# Refining a minibinder against a bacterial DUF3781 protein

The target is a bacterial DUF3781 domain-containing protein.

Target sequence: MNEALKVSITKGFKNTLLGFVRIRKNLDVTHFSDIETEAFIEEILLSTPLEDIETKGKNHYFRCVEKNAILTVNAHRLTIITAKTINNSLRTKKVT

Starting minibinder: DISLEDYLRFHKLVRALFAILRPLQEGPQTKEEKKKKIKKAEKLLKRIKIMSDELGLSERFAKRLIEHFQSVIEELKQ

Predicted complex (target, then binder):
């Protein structure tokens, strides 16, 4: 994983409209439009430090603490497979 | 080539504009409050257009965002 690949994923990801509905629900942003959801996903992908991106098998796992989101991206199709928030217990280590 | 920091700054402005416009589309507000927020949105969109041009972000998504914002603002102004 490198910055060029991260930017390529950000520019190239594609999801169905139904996929965006599920992403909005899982990230607790159900009031977002599709285009706002797309912008939010781009921001999450770009904001994730390279050290917090793990590649496991067919998937890239973006753990974005800043945006309180974990996105799983299929490495081949560039689709967002799963989205979820990071719970508060995982965020307690940010107290500094 | 655009730096990651500049790309994120562009997205920060975009997020701010969505935050202004979304309540105007969804809820009741006074005419005076609406006029003030529309004026603020227009100024922010101008900054977004300038930054998009400066950073070379005239690609499909940045263009779609700007067109979306212009359409929403025009509809709100009627």
């Amino acid at each position: 994983m490198n910055e060029a690949l991260k930017v390529s994923i950000t520019k190239g990801f594609k999801n169905t409209l139904l996929g965006f509905v599920r992403i909005r629900k899982n990230l607790d942003v159900t009031h977002f439009s599709d285009i706002e959801t797309e912008a939010f996903i781009e921001e999450i992908l770009l904001s994730t430090p390279l050290e917090d991106i793990e590649t496991k098998g067919k998937n890239h796992y973006f753990r974005c603490v800043e945006k309180n989101a974990i996105l799983t991206v299929n490495a081949h199709r560039l689709t967002i497979i799963t989205a979820k928030t990071i719970n508060n217990s995982l965020r307690t280590k940010k107290v500094t | 080539d655009i730096s990651l920091e500049d790309y994120l700054r562009f997205h920060k402005l975009v997020r701010a504009l969505f935050a202004i416009l979304r309540p105007l589309q969804e809820g009741p507000q006074t005419k005076e409050e609406k006029k003030k927020k529309i004026k603020k949105a227009e100024k922010l969109l101008k900054r977004i257009k300038i930054m998009s041009d400066e950073l070379g972000l005239s690609e499909r998504f940045a263009k779609r965002l700007i067109e979306h914002f212009q359409s929403v603002i025009e509809e709100l102004k009627q």

All structures and binding outcomes here are computer predictions, not measurements.

## 1. L8T

Binder L8, in helix 1, rests against target L46 and S47. Would you expect the L8T variant to bind less or more avidly than the starting design?

Prediction: Much less avidly. Threonine only grazes target L46, and binder H11 trades its packing against target A39 and E43 for L46. The shorter, more polar side chain probably covers this hydrophobic spot poorly. The starting design remains the incumbent, the best so far.

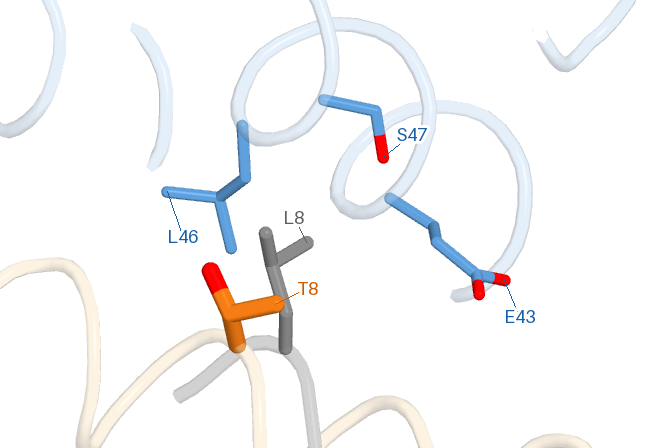
L8T beside target E43, L46 and S47, with the old side chain gray, the new one orange and target residues blue. Dashes in these pictures mark polar contacts in a single prediction; the text goes by what most predictions agree on, which may be fewer bonds.

## 2. L8T+R15I+E26H

All three positions lie in binder helix 1. L8 touches target L46 and S47, R15 forms a salt bridge with target E43 but sits near the positive K67, and E26 brushes target H31. Is this variant a stronger binder, a weaker one, or unchanged?

Prediction: A stronger binder, and the new incumbent. I15 lies against target A39 and E43, T8 grazes L46, and H26 has no lasting contact. Binder I2 gains target K11, L4 moves from target L46 to V7, and Y7 gains a hydrogen bond to target E42, though F61 loses target I35.

Since L8T alone did badly, the gain presumably depends on the other substitutions. R15I may help by replacing charge repulsion with nonpolar packing, but its effect cannot be separated from that of E26H.

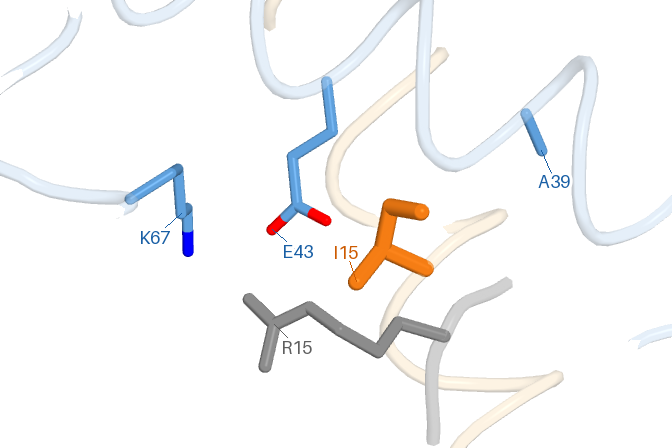
R15I beside target A39, E43 and K67.

## 3. E59R

Binder loop residue E59 bridged to target K11 in the starting design but has no lasting contact in the incumbent. Is E59R predicted to bind more strongly?

Prediction: No, it appears to bind far more weakly and is dropped. R59 finds no partner either, and binder Y7 stops packing against target E42. These contacts do not explain so large a loss.

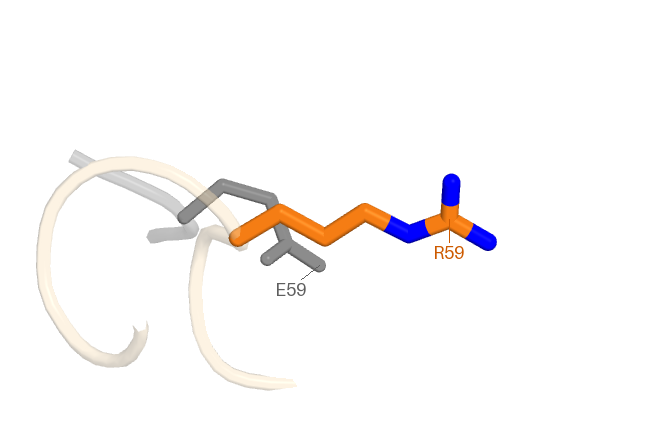
E59R, with no target residue close enough to draw.

## 4. F18Y+R22N+R64L

In binder helix 1, F18 lies against target E36 and A39, while R22 touches F32 and pairs with E36. In helix 3, R64 pairs with target E38. How would you rate this combination?

Prediction: Very harmful, most likely, so the incumbent stays. No reliable binding arrangement emerges. Removing both arginines from an acidic surface is a plausible cause, though the hydroxyl added at position 18 could contribute.

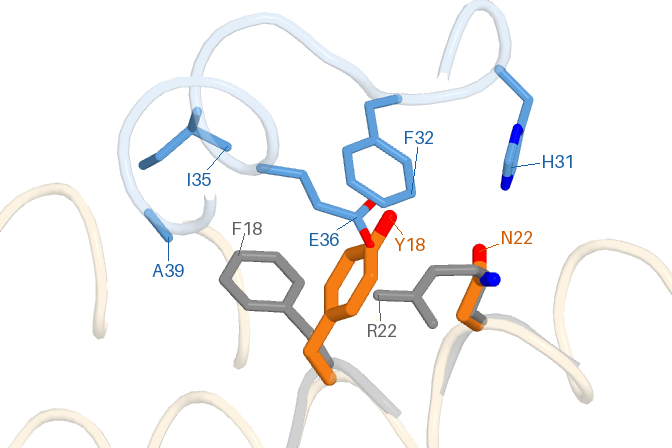
F18Y and R22N, overlaid on the earlier design's pose, with target H31, F32, I35, E36 and A39.

## 5. R64M

Here only binder R64, the partner of target E38, changes. Does R64M outperform the incumbent at binding?

Prediction: No, it underperforms and is set aside. Methionine is long and flexible but uncharged, so the salt bridge disappears, leaving only a faint touch on target I35. The positive charge appears to matter.

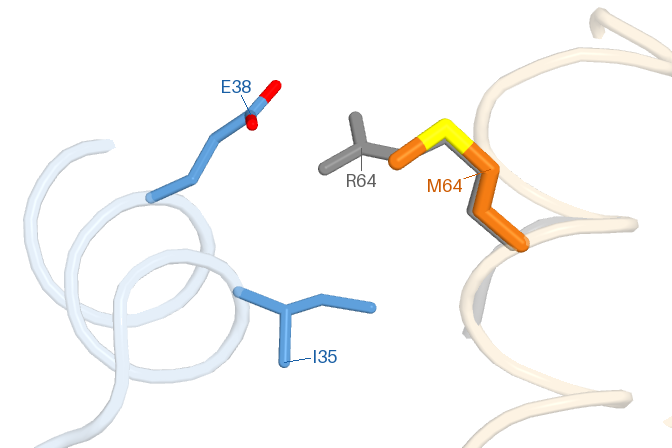
R64M beside target I35 and E38.

## 6. F18L+S58D+L65K

Binder F18 covers target E36 and A39, loop residue S58 has no regular partner, and L65 in helix 3 rests on target I35. Should this variant bind less or more avidly than the incumbent?

Prediction: Much less avidly, so it is discarded. K65 forms salt bridges with target E38 and E42, but L18 hardly reaches E36 and A39, and D58 stays unengaged. Binder F61 shifts from target E42 to K11, and H11 loses its hydrogen bond to the target A39 backbone. The new charge pairs apparently cannot offset the lost packing, though no single substitution can be blamed.

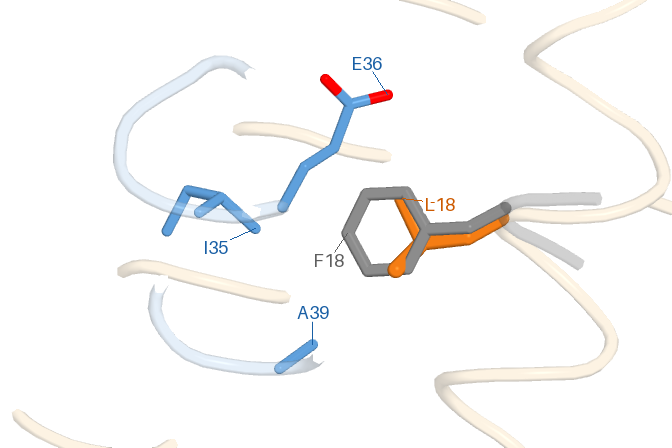
F18L beside target I35, E36 and A39.

## 7. L4F

Near the start of helix 1, binder L4 nestles against target E3, K6 and V7. Where does L4F belong: stronger binder, weaker binder, or no change?

Prediction: A much weaker binder, and the incumbent stands. F4 keeps those neighbors and adds target L46, while binder Y7 loses its packing against target E42. The rigid ring may fit awkwardly, but the contacts alone do not account for the drop.

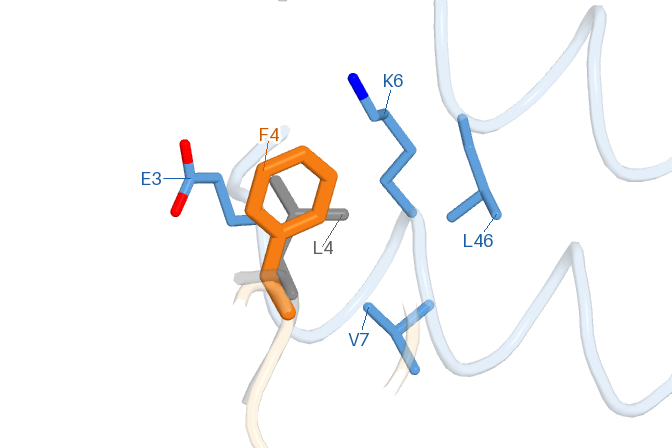
L4F beside target E3, K6, V7 and L46.

## 8. L65A

Binder L65 sits against target I35. Is L65A predicted to bind more strongly?

Prediction: Yes, it appears to, and it becomes the incumbent, carrying L8T+R15I+E26H with it. Alanine scarcely touches target I35, but binder F61 regains contact with that residue. Trimming the leucine may give the neighboring ring room to settle, and alanine suits a helix well. Binder Y7 loses its packing against target E42 here too, so that loss need not be costly.

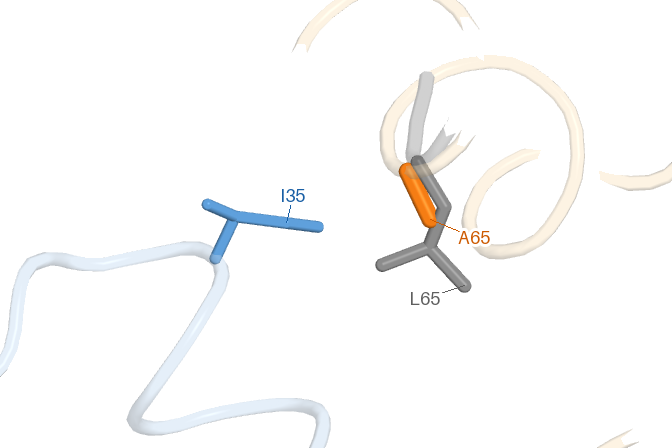
L65A beside target I35.

## 9. L4A+L24I+E59R

Binder L4 contacts target E3, K6 and V7, L24 in helix 1 has no regular partner, and E59 now leans on target K11. What rating would you give these substitutions together?

Prediction: Harmful, most likely, and none is kept. A4 retains target E3 and V7 but loses K6, while binder Y7 picks up target V7. I24 stays out of contact, and R59 still touches target K11. The shortened reach at position 4 is a plausible cause, though it is not isolated here.

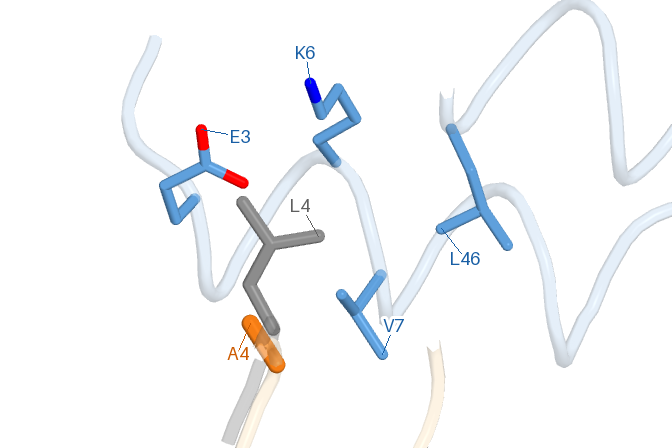
L4A, from the combined variant, beside target E3, K6, V7 and L46.

## 10. L4A+R22I+S71E

Binder L4 meets target E3, K6 and V7, R22 touches target F32 and bridges to E36, and S71 in helix 3 makes no steady contact. Does this variant outperform the incumbent?

Prediction: No, it falls far short, with no dependable docked structure, and is dropped. It trims one end of the interface, removes a salt bridge at the other, and adds negative charge against an acidic target site. Any of these could contribute.

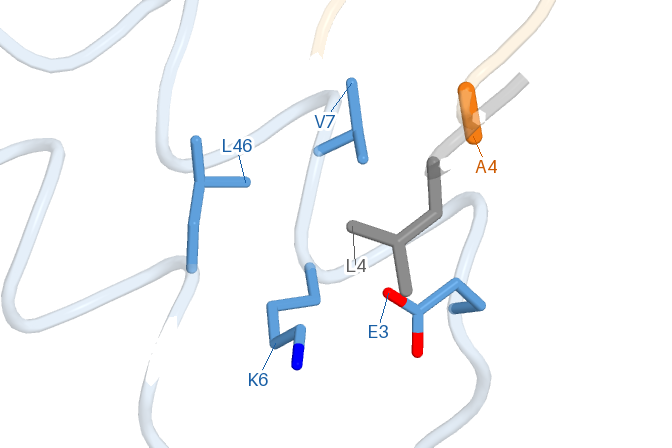
L4A, from this variant, with target E3, K6, V7 and L46.

## 11. E59R

This substitution returns on an incumbent that includes L65A, where binder E59 touches target K11. Will it bind less or more avidly?

Prediction: About equally avidly, so E59 stays. R59 has no lasting target contact, yet little seems lost. The same substitution was very costly in variant 3, so its effect apparently depends on the surrounding design in a way the contacts do not reveal.

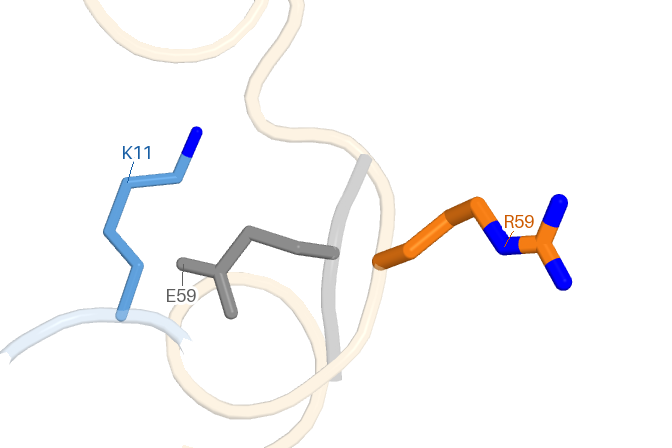
E59R beside target K11.

## 12. F18Y+F61Y+H68Y

Binder F18 covers target I35, E36 and A39. In helix 3, F61 covers target I35, E38, A39 and E42, and H68 touches I35. Would you sort this variant as stronger, weaker, or unchanged?

Prediction: Far weaker, without a trustworthy binding mode, so the incumbent holds. Tyrosine adds a hydroxyl to each phenylalanine and is bulkier than histidine. The rings around target I35 may lack room or hydrogen-bond partners for these additions, though their individual effects are unknown.

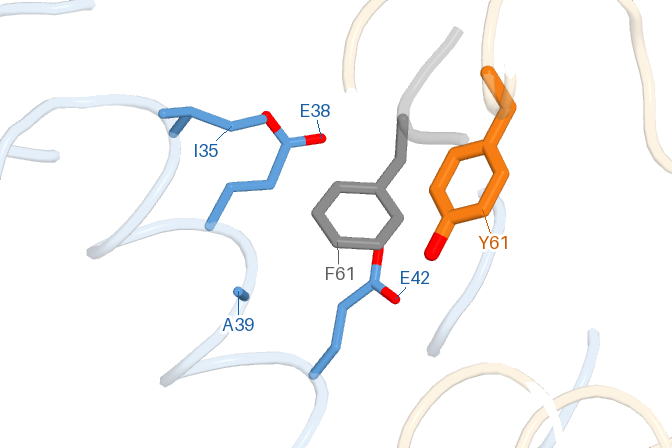
F61Y, overlaid on the earlier design's pose, with target I35, E38, A39 and E42.

## 13. L4A

Now binder L4, against target E3, K6 and V7, is the only residue changed. Is L4A predicted to bind more strongly?

Prediction: No, it appears to bind more weakly, and leucine stays. A4 loses target K6. Binder Y7 gains target V7, but I2 loses target K11 and H11 stops packing against target A39. L4A could therefore account for the decline in variant 9. With phenylalanine also faring badly, the site seems to prefer a medium-sized aliphatic side chain.

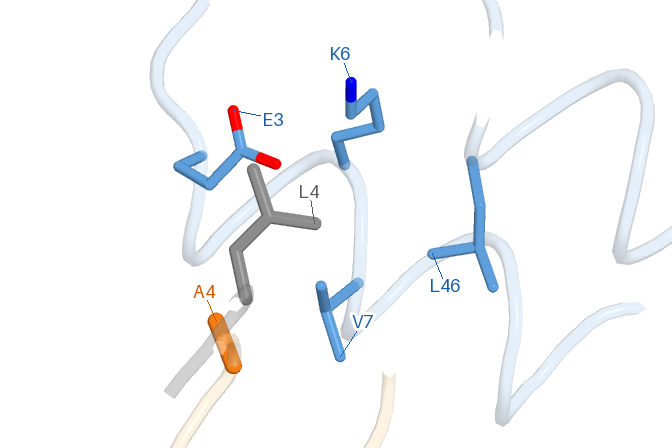
L4A alone, beside target E3, K6, V7 and L46.

## 14. R22K

Binder R22 rests on target F32 and pairs with E36. How do you rate R22K?

Prediction: Neutral, most likely, and the incumbent keeps arginine. Lysine preserves the salt bridge but loses target F32, while binder Y7 regains packing against target E42. Charge seems to matter more here than the F32 contact, consistent with the poor showing of both combinations that made position 22 uncharged.

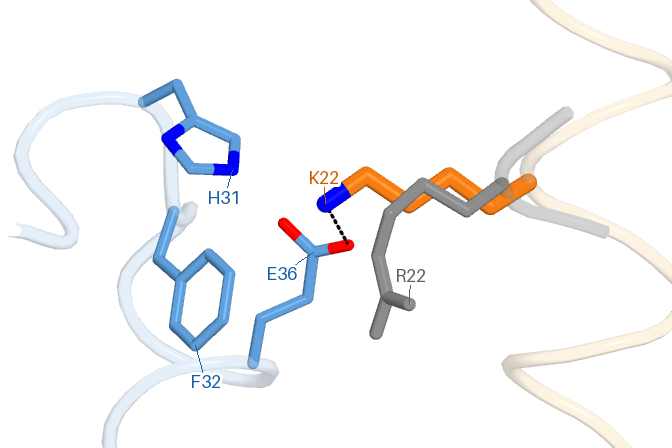
R22K beside target H31, F32 and E36.

## 15. L57K+E59H+A65S

In the binder loop, L57 grazes target K11 and E59 leans on it. A65 lightly touches target I35. Does this variant outperform the incumbent?

Prediction: No, it underperforms badly, with no convincing placement on the target, and is discarded. The loop becomes more positive beside target K11, and serine is more polar and less helix-friendly than alanine. Since E59R was tolerated on this incumbent, losing the glutamate is probably not the whole explanation.

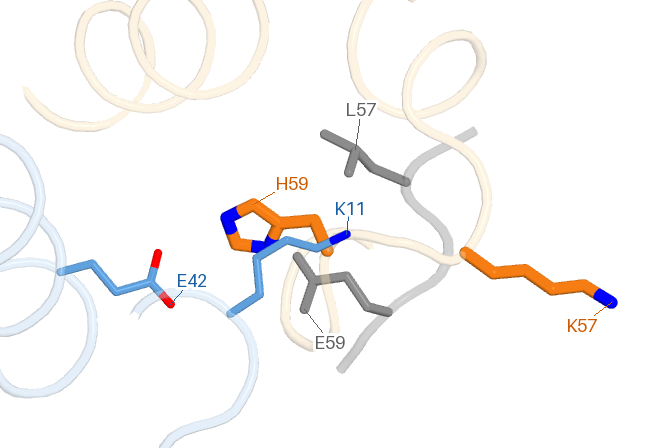
E59H and L57K, overlaid on the earlier design's pose, with target K11 and E42.

## 16. L4D+Y7E+F61Y

Binder L4 contacts target E3, K6 and V7. Y7 lies against target T10, K11 and L46 and hydrogen-bonds to E42, while F61 spans target I35, E38, A39 and E42. Do you expect this variant to bind less or more avidly?

Prediction: Much less avidly, with no well-defined complex, so the incumbent remains. Acids replace hydrophobic packing near target E3 and E42, which could repel them. F61Y may add to the damage, but it is not isolated.

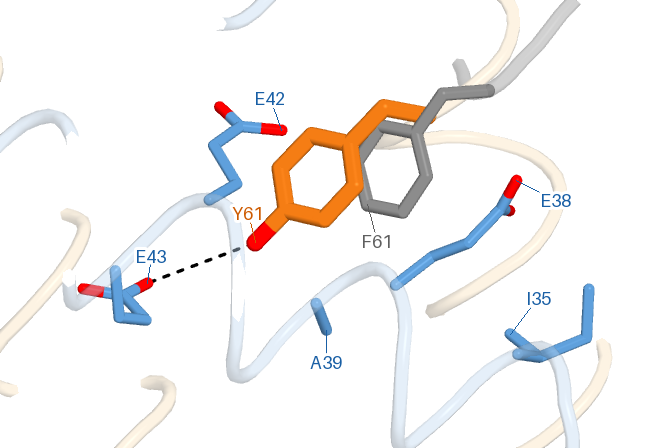
F61Y with target I35, E38, A39, E42 and E43.

## 17. T8V+I15A+A65V

Binder T8 brushes target L46, I15 sits against target A39 and E43, and A65 grazes target I35. Stronger binder, weaker binder, or no change?

Prediction: A far weaker binder, which is not kept. V8 still only brushes target L46, A15 loses A39, and V65 presses on I35. The binder shifts: Y7, F18 and H26 gain target V7, F32 and H31 respectively, while I2 loses target K11, L4 loses target K6, and Y7 loses its hydrogen bond to target E42. Less bulk at position 15 and more at 65 may together unseat the helices.

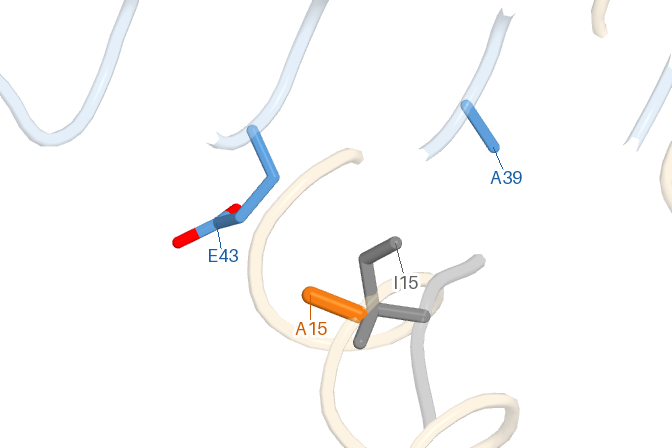
I15A beside target A39 and E43.

## What this target wants

The best design is variant 8, carrying L8T+R15I+E26H+L65A. It has a confidently modelled interface and is predicted to bind far better than the start.

Final sequence: DISLEDYTRFHKLVIALFAILRPLQHGPQTKEEKKKKIKKAEKLLKRIKIMSDELGLSERFAKRAIEHFQSVIEELKQ

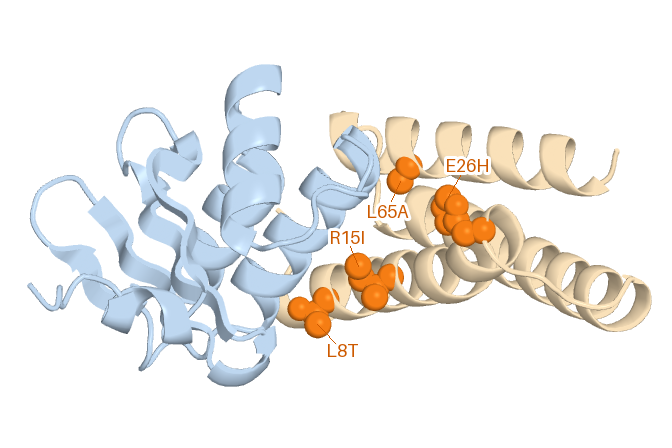
The final complex, with the target pale blue, the binder pale orange and side chains that differ from the start as orange spheres.

The predictions favor close packing along the acidic target helix that bears I35 and A39. Binder I15, F18, F61 and H68 supply it, with a small alanine at 65 apparently leaving room for F61. Binder Y7 and H11 reach target L46 and hydrogen-bond to E42, and H11 also bonds to the A39 backbone. On the target's N-terminal helix, a leucine at binder position 4 is preferred, while I2 and E59 touch target K11.

The predictions also favor positive side chains facing target E36 and E38: arginine or lysine at binder position 22, and arginine at 64.

They argue against alanine or phenylalanine at position 4 and against removing the charge at 64. Less certainly, because these came in combinations, they disfavor replacing F18 or F61, shrinking I15, leaving 22 uncharged, and placing acids at 4 and 7. Finally, L8T and E59R fared differently in different backgrounds, so each substitution is best judged in the design that will carry it.